The binder, a 74-residue minibinder, covered a mostly helical surface of its target, a zinc finger DksA/TraR C4-type domain-containing protein from Candidatus Woykebacteria. Its β-sheet lay across the target's helices, and its own helix met the stretch connecting them. All structures and binding changes described here were predicted by computer, and none was measured in the lab.

Target sequence: MEELKKQLLEEEQDLEKQLAIYKSEDSLLATDQNIANTFEDDVTDAEVHDRIVAIRSELKRRRAEVREALAKIDKGTYGVCDSCGKKIGKDRLAAFPSAEFCFECEQKRK

Starting binder: SPPSLEERAREIAEEARRRAEEELGAPVSLFGLLRGNVLNVEVRPRDPERRRSILFSFPLDENGEILYERIFRQ

Folding the sequences together gives this model.
Amino acid sequence: MEELKKQLLEEEQDLEKQLAIYKSEDSLLATDQNIANTFEDDVTDAEVHDRIVAIRSELKRRRAEVREALAKIDKGTYGVCDSCGKKIGKDRLAAFPSAEFCFECEQKRK
Amino acid sequence: SPPSLEERAREIAEEARRRAEEELGAPVSLFGLLRGNVLNVEVRPRDPERRRSILFSFPLDENGEILYERIFRQ
Repeated sequence: MEELKKQLLEEEQDLEKQLAIYKSEDSLLATDQNIANTFEDDVTDAEVHDRIVAIRSELKRRRAEVREALAKIDKGTYGVCDSCGKKIGKDRLAAFPSAEFCFECEQKRK
Repeated sequence: SPPSLEERAREIAEEARRRAEEELGAPVSLFGLLRGNVLNVEVRPRDPERRRSILFSFPLDENGEILYERIFRQ
């Protein structure tokens, strides 16, 4: 438990640091500054913006998952599947400390 | 001379594409973004009807070596 909480706290710090880079609307625009250090085959300026927005959205989603897992640890409900209510397997939590769903429910969502 | 951070980041992104194509069993569209020494590689199936994407996140050291990776699957 304490090792998983430490990993979640470290991941939260990493995500906050990354998301600070995307904080302003200008950081999402397809400008020369925002295009610098991007690479992709056959990507227009409009697609660059969309892909940057998508990256930011995934990082925000993971931050929400990590924060919820930390809240569950504080409440004593950590490791309970949000879909079926069963315990999430120990091996799954070791690999994905912020997992919201057990392996079976995660597979059904694909 | 050693490869630039951008050249190294591109190499990492292409390997991530290869890993994603193996996992998804289909060609993917790759988009790499290097900001704050973190390389984010977003890959999507090229088939527009398939919406499953994978985000690889690679914090890099000053020499472009991977410190660790995180993978985000939809």

At the start, binder F31 and L33 rested against target I52 and I55, the binder helix met target F39, and the binder's last strand reached target E11, D14, L15 and R62. Each step added mutations to the reference, the best design up to that point. Mutations always refer to the binder.

## Step 1: E42I/F72L

The predicted effect of E42I/F72L on binding was strongly unfavorable. Binder E42 had formed a salt bridge with target R51, and binder F72 had rested against target L15, L59 and R62. The variant could not be placed reliably on the target. Losing either the charge or the aromatic ring could have been responsible.

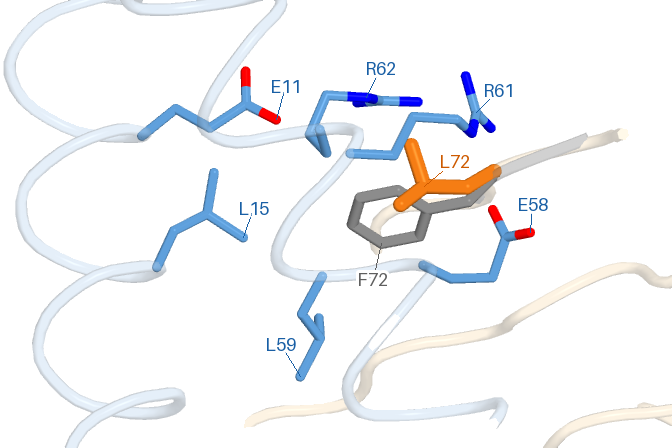
F72L, laid onto the earlier design's pose, near target L15, L59 and R62, with the old side chain gray, the new one orange and target residues blue. Only one of the repeated predictions is pictured each time, with dashes for its possible hydrogen bonds; the description keeps to bonds found in a majority of the models.

## Step 2: L5F/G32A

Following L5F/G32A, the complex showed essentially unchanged predicted binding, so the reference stayed. Binder position 5, in the helix, had no consistent target contact with either side chain. In the first strand, A32 kept glycine's backbone hydrogen bond to target F39 and also leaned against that residue, suggesting room for a methyl group.

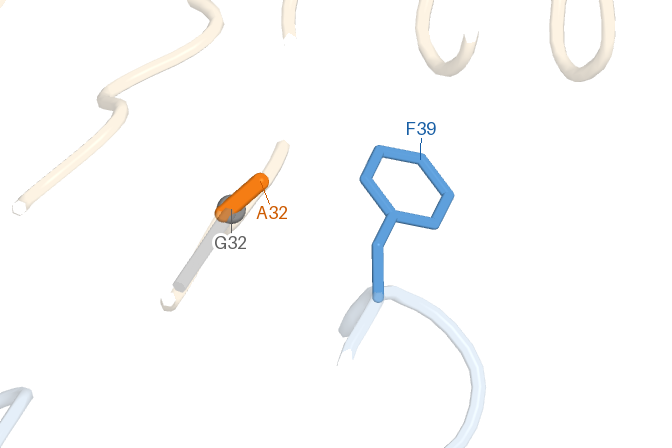
G32A beside target F39.

## Step 3: G32S/R35V

Once G32S/R35V was made, the modelled interaction was about as strong as in the reference, which was retained. Binder S32 traded the backbone bond with target F39 for a hydrogen bond to target T38. Binder V35 still touched target I21 and Y22 but lost arginine's bond to the target S27 backbone. A new salt bridge between binder R46 and target D42 may have offset the losses.

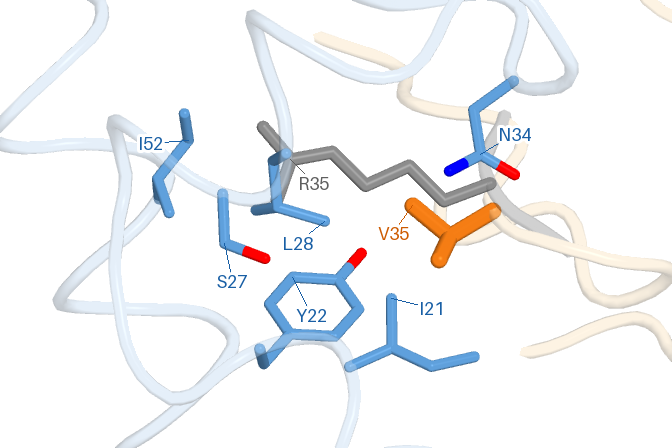
R35V near target I21, Y22 and S27.

## Step 4: R10E/N40V

R10E/N40V was predicted to destabilize the complex severely. Binder R10 had lain against target F39, while binder N40, in the second strand, had hydrogen-bonded to target Q18 and touched target I55. Valine cannot make that side-chain bond, but with no dependable model of the complex, the two mutations could not be told apart.

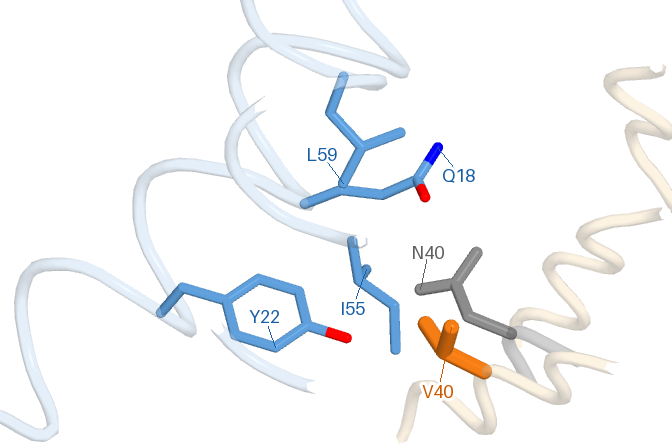
N40V near target Q18, Y22 and I55.

## Step 5: L33I/L39P

Modeling suggested that, upon L33I/L39P, the binder lost much of its affinity, and no convincing bound arrangement emerged. Binder L33 had nestled among target Y22, I52 and I55, and binder L39 had touched target F39. Proline lacks a backbone NH and could have distorted the second strand, while isoleucine's earlier branching may have fitted poorly.

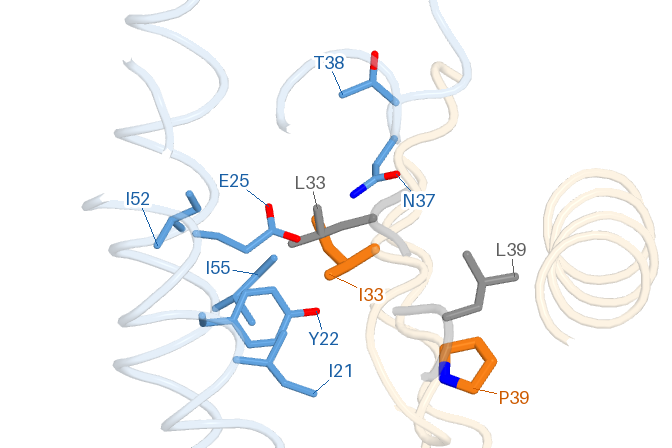
L33I/L39P with target Y22, N37, T38, I52 and I55.

## Step 6: R10K/R35Y

Predicted binding after R10K/R35Y deteriorated. Binder K10 still lay against target F39. Binder Y35 kept target I21 but lost target Y22 and the S27 backbone bond, and binder I71 lost its bond to target R62. Valine had been tolerated at position 35 without the S27 bond, so tyrosine's bulk or the lysine were likelier causes.

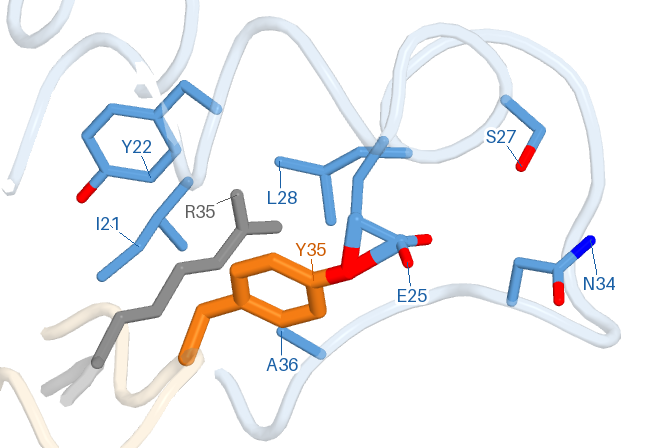
R35Y near target I21, Y22 and S27.

## Step 7: A9S/V43W

The computed effect of A9S/V43W was neutral, and neither mutation was kept. Binder S9 touched target F39 as alanine had. Binder W43, like the valine before it, only grazed target R51, so the large ring apparently found little to bind. The salt bridge between binder R46 and target D42 reappeared without evident benefit.

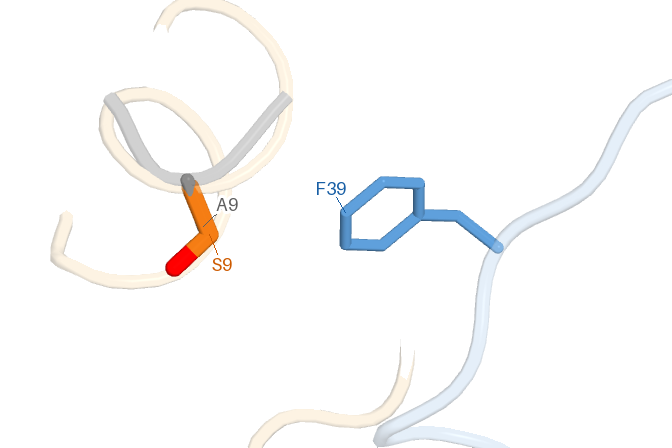
A9S beside target F39.

## Step 8: R10I/I71E

Following R10I/I71E, predicted binding was badly impaired, and the binder's placement became uncertain. Isoleucine shortened the binder side chain that had covered target F39. Binder I71 had bonded to target R62 through its backbone, which glutamate could also do in principle, so the old contacts did not explain that mutation's role.

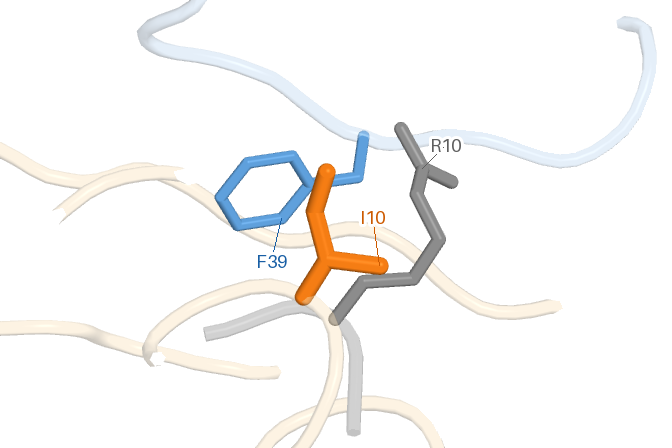
R10I beside target F39.

## Step 9: S57V/F72Y

Once S57V/F72Y was made, the modelled interaction was strengthened, and this design became the reference. Binder Y72 stayed against target L15 and R62, exchanged target L59 for E58, and hydrogen-bonded to target E11. In the third strand, V57 gave up serine's bond to target Q18 and only brushed Q18 and L59. Binder R35 gained a salt bridge with target E25, and R73 replaced I71 in bonding to target R62. Tyrosine plausibly suited a greasy patch with an acidic rim, though its contribution was not isolated.

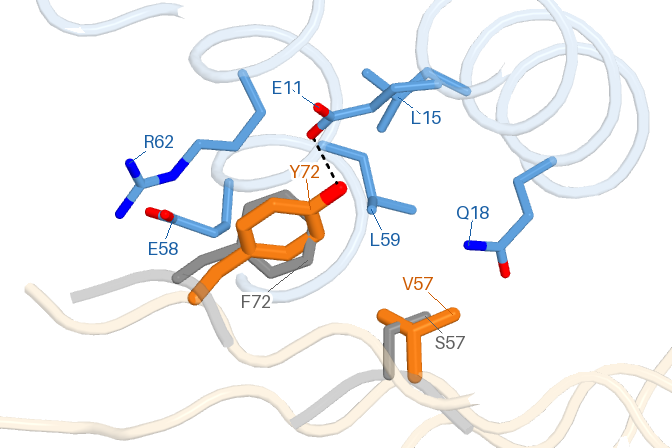
S57V/F72Y among target E11, L15, Q18, E58, L59 and R62.

## Step 10: V57L/R70M

V57L/R70M greatly destabilized the predicted complex. Binder L57 made fuller contact with target L59. In the last strand, M70 touched target D14 and L15 but could not reproduce arginine's salt bridges with target E11 and D14. Removing a positive charge from this acidic patch was a likely cost, although the larger leucine may also have shifted the sheet.

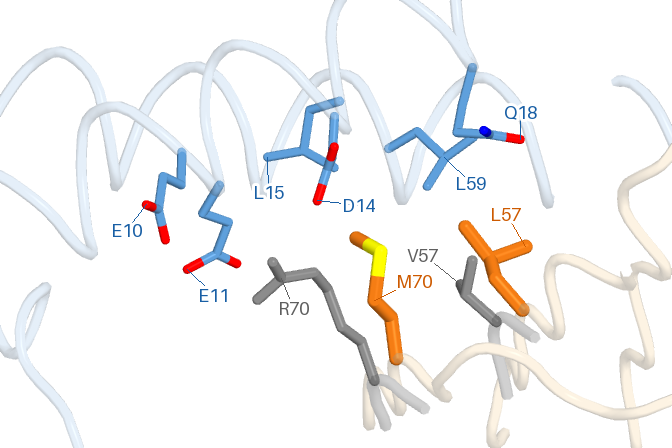
V57L/R70M near target E11, D14, L15 and L59.

## Step 11: L30N/R73E

Modeling suggested that, upon L30N/R73E, the binder retained its affinity, leaving the reference in place. Binder N30 lost leucine's backbone bonds with target D41 and only skimmed target F39, E40 and R51. Binder E73 kept the backbone bond to target R62, which probably explained why a charge reversal was tolerated there.

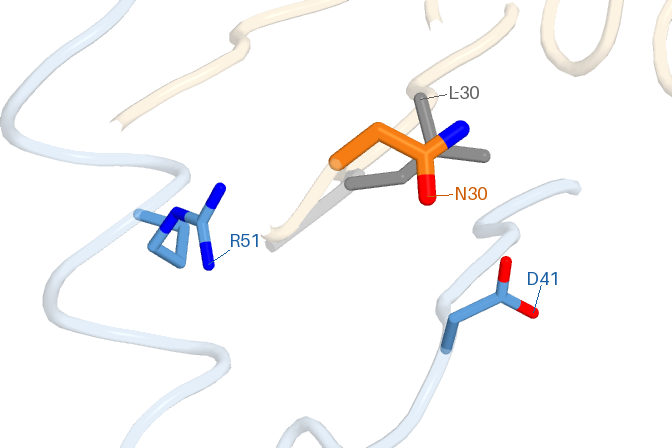
L30N near target D41 and R51.

## Step 12: L33E/R70S

Predicted binding after L33E/R70S deteriorated sharply. Binder E33 left target Y22 and I52 and touched target T38 instead, as might be expected of a carboxylate placed on a hydrophobic patch. Binder S70 made no lasting target contact, forfeiting the salt bridges with target E11 and D14. Either loss could have mattered.

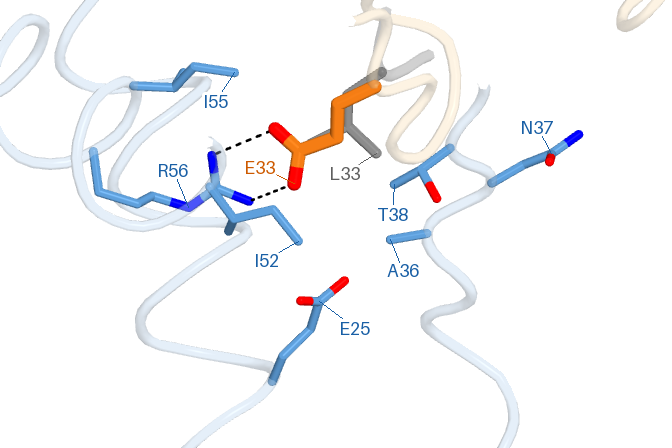
L33E near target T38, I52 and I55.

## Step 13: G32D/N40Y

G32D/N40Y was computed to be unfavorable for binding. Binder Y40 still hydrogen-bonded to target Q18 and touched target I55, but lay against target Y22 instead of bonding to it. Binder D32 lost the backbone bond to target F39, and binder L34 lost its bond to target N37. Both backbone bonds had also vanished harmlessly in step 3, pointing instead to aspartate's charge or tyrosine's size.

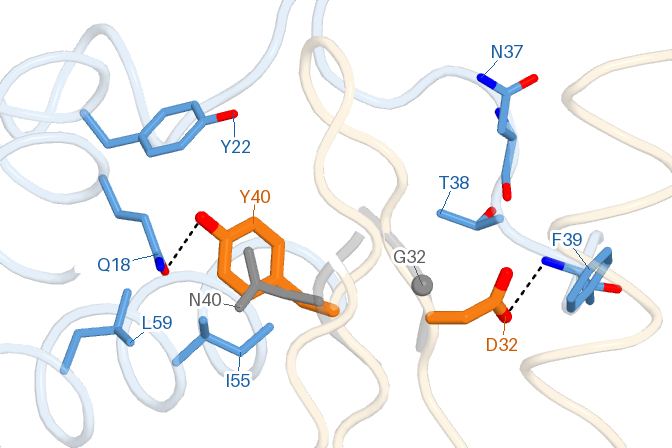
G32D/N40Y with target Q18, Y22, N37, F39 and I55.

## Step 14: E6R/L30V

Following E6R/L30V, the complex showed improved predicted binding, and both mutations entered the reference. Binder E6, in the helix, had hardly reached target A36, whereas R6 hydrogen-bonded to the backbone of target I35 and A36. Binder V30 exchanged the backbone bonds with target D41 for contact with target F39. The neighboring contacts rearranged: binder G32 now paired with target N37 instead of F39, and binder R46 gained a salt bridge with target E40. Arginine's long reach toward backbone carbonyls and valine's hydrophobic contact may both have helped.

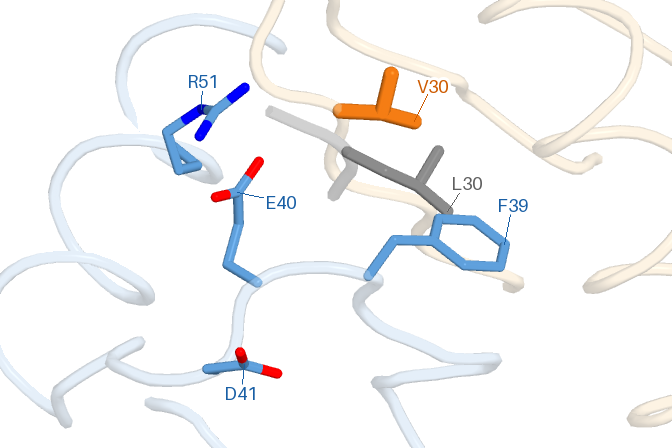
L30V near target F39, E40, D41 and R51.

## Step 15: R10E/R70A

Once R10E/R70A was made, the modelled interaction was severely undermined. Binder E10 kept target F39 but lost arginine's contact with target N37. Binder A70 had no stable contact, leaving target E11 and D14 without their salt-bridge partner. Both mutations also made the binder more negative against an acid-rich surface, which probably added to the penalty.

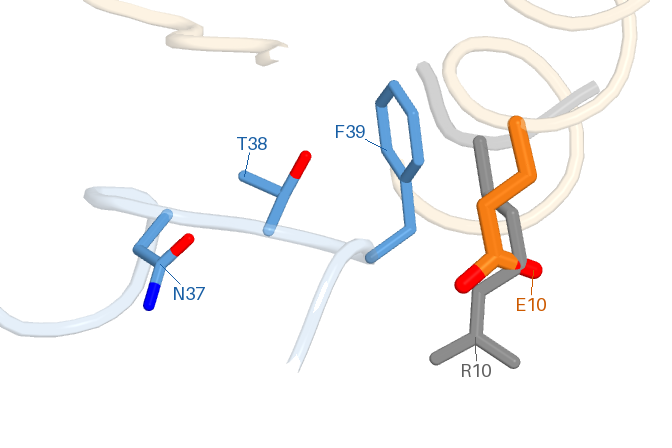
R10E near target N37 and F39.

## Step 16: L33I/R44Y

L33I/R44Y was predicted to destabilize the complex markedly. Binder I33 kept target I52 but lost Y22 and I55, suggesting that leucine's shape mattered as well as its hydrophobicity. In the second strand, Y44 still touched target R51 and removed a like-charge pairing with it, but sacrificed the salt bridge with target D50. Binder S29 and E42 also lost hydrogen bonds to target R51.

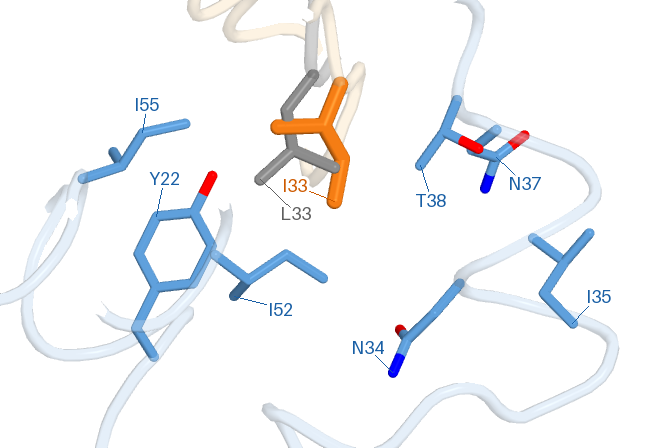
L33I near target Y22, I52 and I55.

## The best design and what the target wants

The best design carried E6R/L30V/S57V/F72Y from steps 9 and 14. Its interface was modelled confidently, and its predicted binding was far better than the starting binder's.

Final binder: SPPSLRERAREIAEEARRRAEEELGAPVSVFGLLRGNVLNVEVRPRDPERRRSILFVFPLDENGEILYERIYRQ

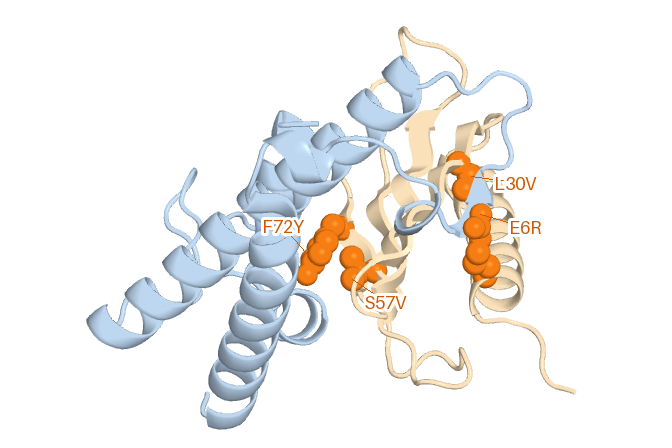
The whole final complex, with the target pale blue, the binder pale orange and side chains that differ from the start as orange spheres.

Because mutations came in pairs, the preferences at single positions remained inferences. The predictions favored a hydrophobic center, with binder F31 and L33 against target I52 and I55, and a positive R70 facing target E11 and D14. Every variant that replaced L33 or R70 was predicted to bind far worse, and none that replaced binder R10, beside target F39, matched its reference.

Around that center, the predictions favored binder Y72 between target L15 and E11, a compact V57, a long hydrogen-bond donor such as R6 toward the target I35 and A36 backbone, and V30 against target F39. They also supported keeping binder N40 for target Q18 and Y22, E42 for target R51, and R44 for target D50. Binder positions 5, 9, 43 and 73 appeared tolerant, and position 32 accepted small neutral residues. The predictions argued against acids at binder positions 10, 32 and 33, isoleucine at 33, tyrosine at 35, 40 or 44, proline in the second strand, and loss of the positive charge at 70.